# Mutating a nanobody against a putative pterin-4-alpha-carbinolamine dehydratase

The target, a putative bacterial pterin-4-alpha-carbinolamine dehydratase: MNSDTIAERLRGLAGWSLSGNAIAKEFRFPDFDAAMAFVNAVADIAREEDHHPDLEVGYSRVRVSYTTHSAGGLSERDFASATRVEQLPGR

The starting nanobody: QVQLQESGGGLVQAGGSLRLSCAVSGITFSKNFMYWYRQAPGKQRELVAIITNYGTPLYADSAKGRFTISRDNTKNTVYLQMDNLKPEDTAVYYCNAVRKTDEYWGQGTQVTVSS

Here is the predicted structure of the unmutated complex.
């Protein structure tokens, strides 16, 4: 995926940023139960899309990262998955 | 030919309960994430709850502890059980179905909570 397309797709995803060969966003929650409920919904998106993020899970925060290893970087699948994550409740 | 039909709205006293239903046809219901949104007069539409195609529920802060989302894939129906209703819950409630890039909306059902 070329850099112009990446920049365009990122403009449509508030709070997501380029981090190396991945796109990522950190979401915050009032407690660990809320964070884990979010993590489980992200997992369900991954099962549906057959495309899995890297997750960093803290007490009240979750960092979601997408990349496509077979593409050597970003693909449309990364942005499609991020768009689905944005349809979940979360900050 | 896709239809999402909400029902179960109405007038209820504060502290009361209602159960909303959304019957879905024309899509493979079991593969869709199902959402409830609401829109009060003069306000933006807001997310209330979601249930994934695997049955994982998530709630907006305003709904936690009072509302329960559930689904019955044999009846192609999603439910919102609303308990301990407050006047600020007054809104039109919409169901919404999402799968990948496909998204569908119902027409809404009115919920009115009197003090």
């Amino acid at each position: 995926m070329n850099s112009d397309t990446i920049a365009e797709r990122l403009r449509g995803l508030a709070g997501w940023s380029l981090s190396g060969n991945a796109i990522a966003k950190e979401f915050r929650f009032p407690d660990f139960d809320a964070a884990m409920a979010f993590v489980n919904a992200v997992a369900d998106i991954a099962r549906e899309e057959d495309h899995h993020p890297d997750l960093e899970v803290g007490y009240s925060r979750v960092r979601v990262s997408y990349t496509t290893h077979s593409a050597g970087g970003l693909s449309e699948r990364d942005f499609a998955s991020a768009t689905r994550v944005e349809q979940l409740p979360g900050r | 030919q896709v239809q999402l039909q909400e029902s179960g709205g109405g007038l209820v006293q504060a502290g009361g309960s209602l159960r909303l239903s959304c019957a879905v046809s024309g899509i493979t219901f079991s593969k869709n994430f199902m959402y409830w949104y609401r829109q009060a007069p003069g306000k933006q539409r807001e997310l209330v709850a979601i249930i994934t195609n695997y049955g994982t529920p998530l709630y907006a802060d305003s709904a936690k502890g009072r509302f329960t989302i559930s689904r019955d894939n044999t009846k192609n129906t999603v439910y919102l059980q609303m308990d301990n209703l407050k006047p600020e819950d007054t809104a039109v409630y919409y169901c919404n179905a999402v799968r990948k890039t496909d998204e569908y909306w119902g027409q809404g059902t009115q919920v009115t909570v009197s003090s």

Numbering is sequential along each chain. All structures and outcomes here were computed, and none was measured.

The site had a hydrophobic part, including target Ala37, Phe38, Ala41, Leu88 and Pro89, and an acidic helical stretch around Asp44 and Glu48. The binder's CDR2 spanned both, with Leu58 on the hydrophobic patch and Thr52 and Thr56 hydrogen-bonded to Asp44. CDR1 lay against target Asp44, Ile45 and Gln87, while CDR3 reached Glu48 and Arg84. Each step made one mutation in the parent, the best design up to that point.

## Y54L

Y54L was predicted to weaken binding. In the parent, Tyr54 of CDR2 packed against target Asp44 and Arg47, whereas the leucine variant could not be placed with confidence. A flat aromatic ring probably suited those charged side chains better than a branched aliphatic group.

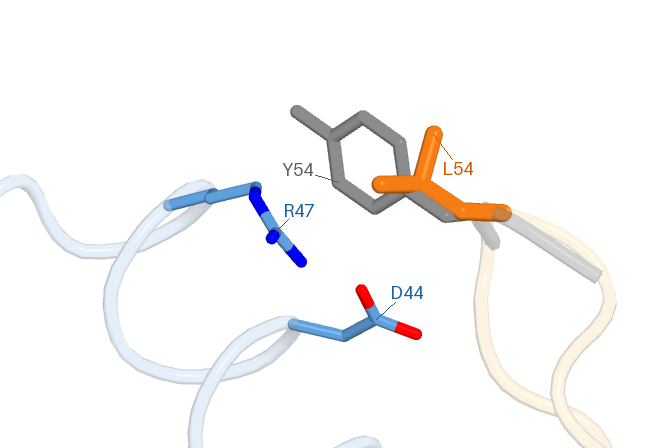
Y54L beside target Asp44 and Arg47, with the old side chain gray, the new one orange and target residues blue. Each close-up shows one of several predicted models, with close polar atoms joined by dashes; only those that persist from model to model count as bonds in the text.

## R99L

For R99L, the predicted result was a loss relative to the parent. Arg99 in CDR3 only grazed target Glu48, yet leucine left no reliable pose. The arginine may have supplied a useful positive charge near the acidic helix, or supported the loop's shape.

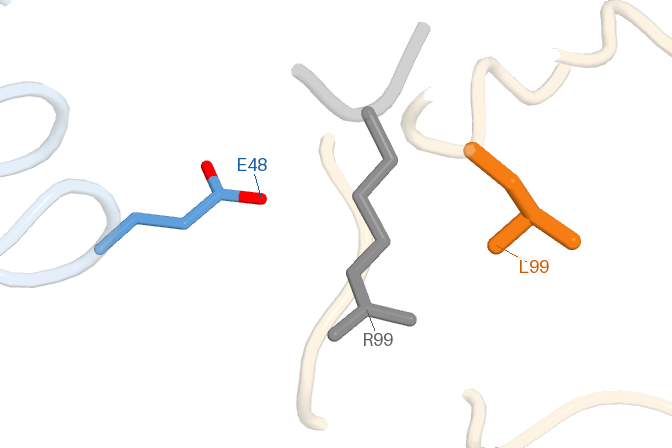
R99L with target Glu48.

## T56N

After T56N, the binder was expected to hold the target more tightly. In CDR2, Thr56 had packed on target Asn40 and hydrogen-bonded to Asp44; Asn56 kept only the hydrogen bond. The amide may have met the carboxylate at a better angle, though the contacts alone did not explain the gain. This variant became the parent.

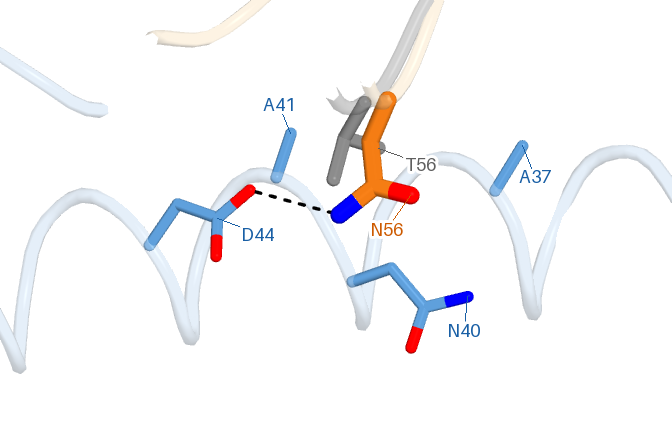
T56N with target Ala37, Asn40, Ala41 and Asp44.

## T52Y

Versus the parent, T52Y was predicted to bind far worse. Thr52 had sat against target Ala41 and Asp44, hydrogen-bonding to the latter, and no convincing pose emerged with tyrosine. The ring was probably too large and carried its hydroxyl too far out.

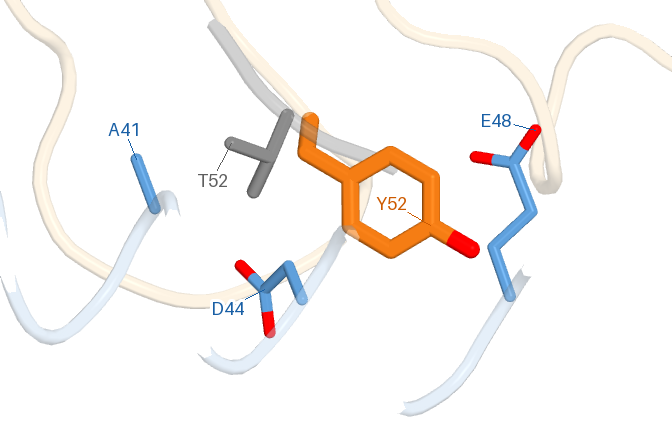
T52Y laid onto the parent's pose, with target Ala41, Asp44 and Glu48.

## R99M

R99M yielded a binder with a much weaker predicted grip. Arg99 had brushed target Glu48 and Arg84, and the methionine variant had no dependable placement. Methionine is long and flexible but, like leucine, uncharged, which suggested that the guanidinium group mattered.

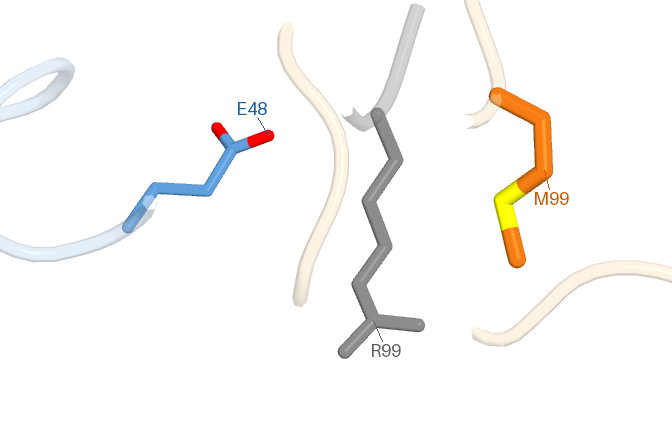
R99M laid onto the parent's pose, with target Glu48.

## K100E

For K100E, the computed verdict was strongly unfavorable. Lys100 in CDR3 had packed on target Glu48 and hydrogen-bonded to it through its own backbone. Glutamate offered the same backbone but gave no confident pose, so repulsion from target Glu48 and Glu49 was the likely cause.

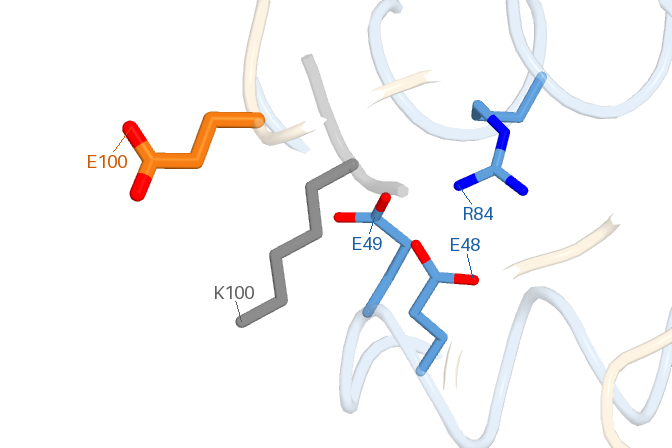
K100E laid onto the parent's pose, with target Glu48, Glu49 and Arg84.

## E103T

E103T came out as a gain in predicted binding. Glu103 in CDR3 had made only glancing contact with target Gln87, and Thr103 made no lasting contact at all. Any benefit was presumably indirect, perhaps from shedding a negative charge near an acidic site. The mutation was carried forward alongside T56N.

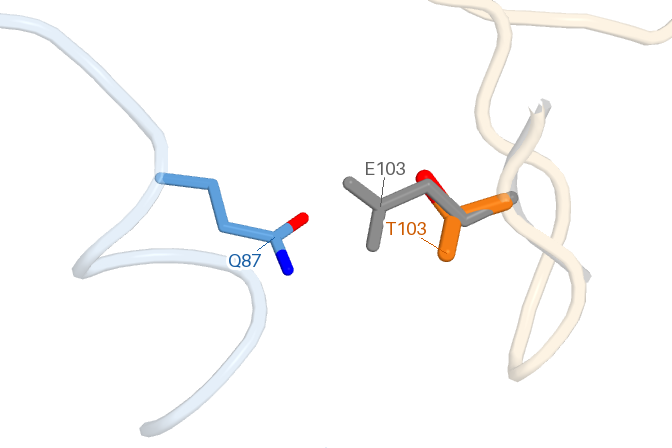
E103T with target Gln87.

## I50V

With I50V, modelled binding improved on the parent. Ile50 in CDR2 had by then only skimmed target Gln87, Leu88 and Pro89, whereas Val50 packed on Pro89. Removing one carbon may have let this hydrophobic side chain settle against the proline ring. The new parent was T56N+E103T+I50V.

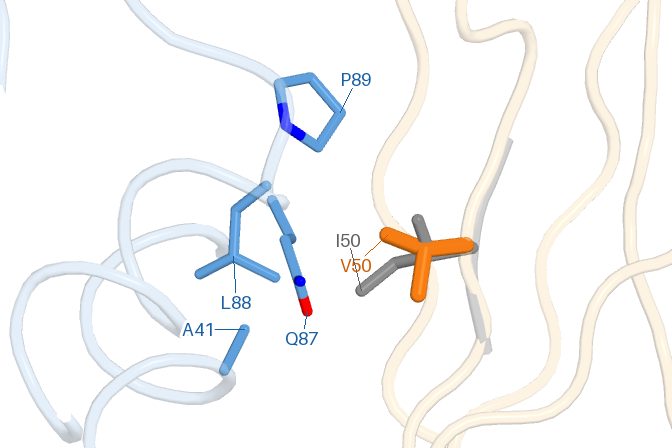
I50V with target Ala41, Gln87, Leu88 and Pro89.

## T52A

After T52A, the binder was expected to hold on far more loosely. Alanine lacked the hydroxyl for Thr52's hydrogen bond to target Asp44 and offered less to pack on Ala41, and the pose became uncertain. Being small was apparently not enough here.

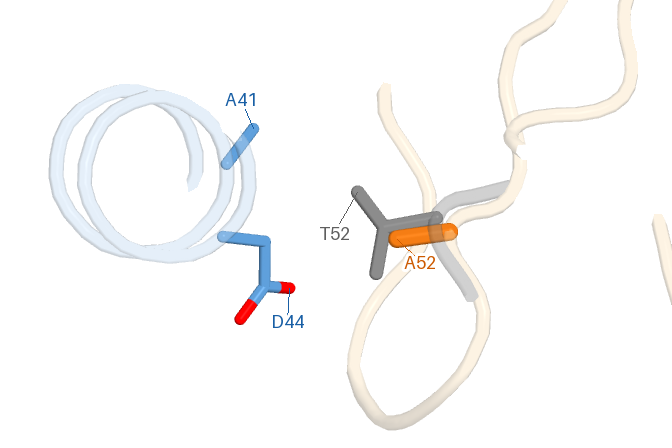
T52A laid onto the parent's pose, with target Ala41 and Asp44.

## F33G

Against the parent, F33G was predicted to bind much worse. Phe33 in CDR1 had packed on target Asp44 and Ile45, while glycine scarcely reached Asp44 and Glu48, and the binder shifted. Its Tyr35 left target Gln87, packed on Glu48 and hydrogen-bonded to Glu48 and Arg84, but its Thr52 lost both packing and hydrogen bond to Asp44. The ring therefore seemed to hold the binder in register.

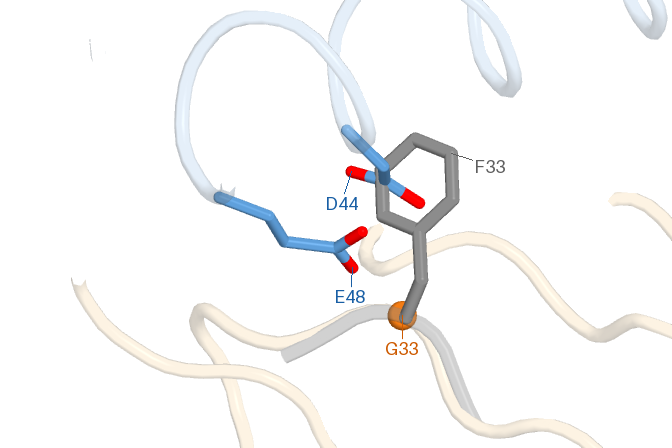
F33G with target Asp44 and Glu48, the parent laid onto the new pose.

## K100R

K100R left the predicted grip about as firm as the parent's. Arg100 kept the lysine's packing and backbone hydrogen bond to target Glu48. It added a hydrogen bond to that residue's backbone, plus packing and a salt bridge with Glu49. Such exposed interactions may barely repay the cost of displacing water and ordering a side chain. The parent kept Lys100.

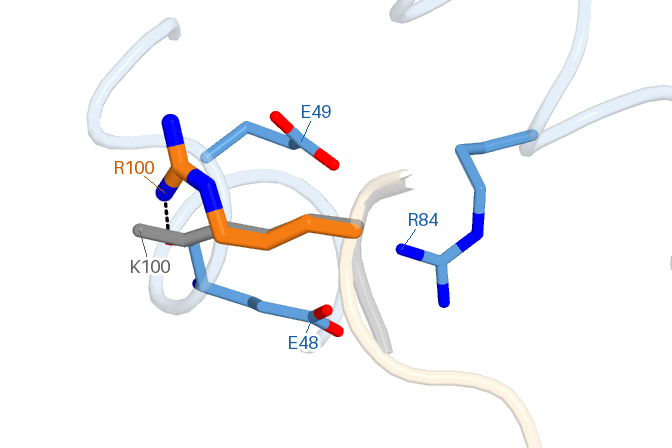
K100R with target Glu48, Glu49 and Arg84.

## L58F

For L58F, the modelled effect on binding was very unfavorable. Leu58 had nested among target Ala37, Phe38, Ala41, Leu88 and Pro89. Phenylalanine reached target Phe29 but lost Ala41 and Leu88, suggesting that a rigid ring fitted this patch less well than leucine's branched tip.

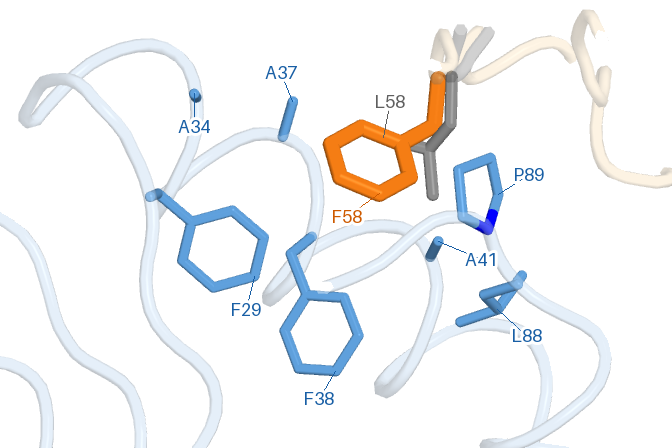
L58F with target Phe29, Ala34, Ala37, Phe38, Ala41, Leu88 and Pro89.

## F33V

F33V brought a large loss in predicted binding. With valine replacing the ring that had covered target Asp44 and Ile45, no trustworthy pose was found. Taken with glycine, this implied that position 33 needed size as well as hydrophobicity.

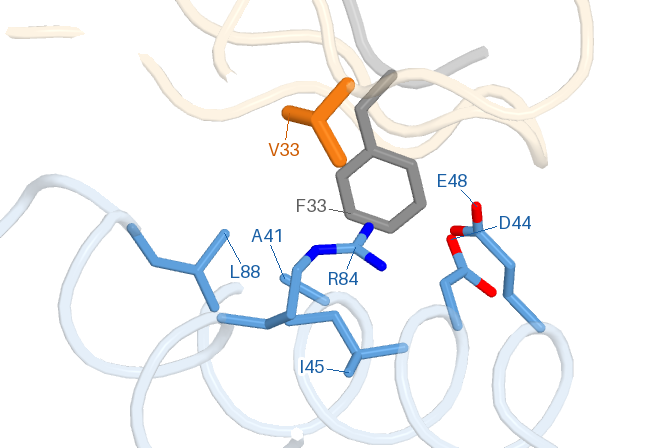
F33V with target Ala41, Asp44, Ile45, Glu48, Arg84 and Leu88.

## Y59N

For Y59N, predicted binding was on a par with the parent. Tyrosine and asparagine at this CDR2 position both made only marginal contact with target Pro89, so the side chain probably contributed little. Tyr59 stayed.

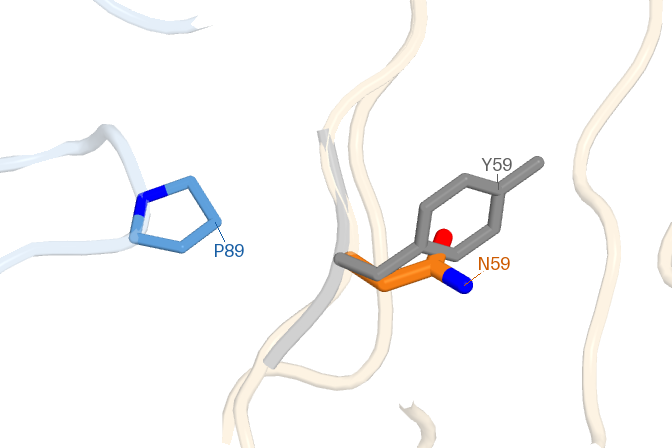
Y59N with target Pro89.

## Y35S

After Y35S, the expected hold on the target was looser. Tyr35 in CDR1 had packed on target Gln87, and serine made no persistent contact. It retained a hydroxyl but was presumably too short to span the gap.

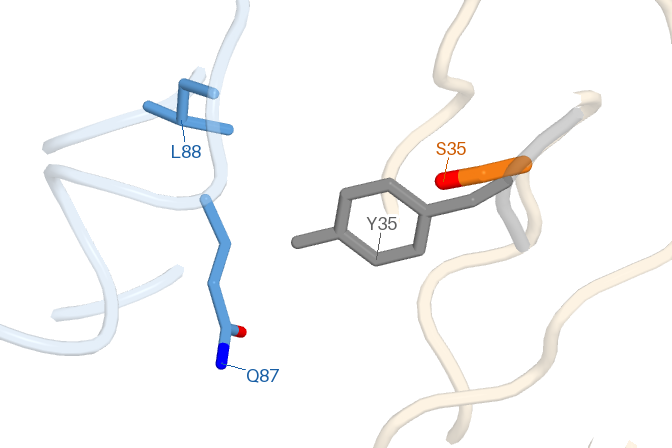
Y35S with target Gln87 and Leu88.

## T52V

Versus the parent, T52V was computed to bind far worse, and its pose was unresolved. Valine has nearly the shape of threonine, with a methyl in place of the hydroxyl. This was the clearest sign that Thr52 mattered for its hydrogen bond to target Asp44, beyond its packing on Ala41.

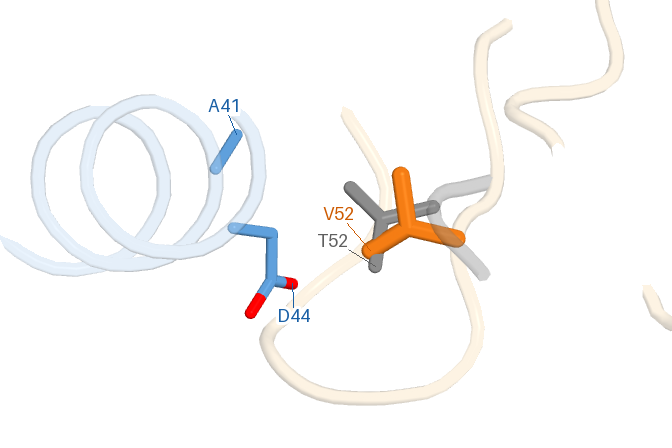
T52V laid onto the parent's pose, with target Ala41 and Asp44.

## The resulting design

The best design was T56N+E103T+I50V: QVQLQESGGGLVQAGGSLRLSCAVSGITFSKNFMYWYRQAPGKQRELVAVITNYGNPLYADSAKGRFTISRDNTKNTVYLQMDNLKPEDTAVYYCNAVRKTDTYWGQGTQVTVSS

It was predicted to bind far better than the starting nanobody, with a confidently modelled interface. Most original contacts remained, and framework Asp61 formed a salt bridge with target Arg91, which could not be credited to any one mutation.

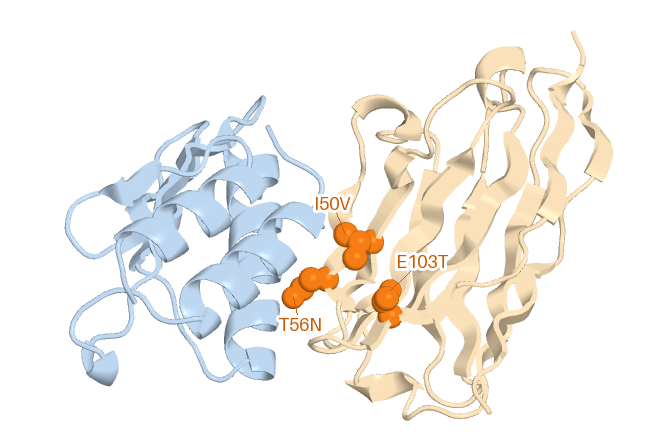
The whole final complex, with the target pale blue, the binder pale orange and the mutated side chains as orange spheres.

## What this target wants

The predictions favored a binder centered on target Asp44, with short hydrogen-bond donors, Thr52 and Asn56, and flanking aromatics, Phe33 and Tyr54. On the hydrophobic patch they favored compact aliphatic side chains, Leu58 and Val50, and at position 35 a tyrosine long enough to reach target Gln87. Near target Glu48, they favored positive charge: arginine at binder position 99, and lysine or arginine at 100. Threonine was preferred to glutamate at 103, while 59 tolerated asparagine.

By the same predictions, the changes to avoid were removing or displacing the hydroxyl at 52, shrinking the rings at 33, 35 or 54, putting phenylalanine at 58, making 99 hydrophobic and making 100 acidic.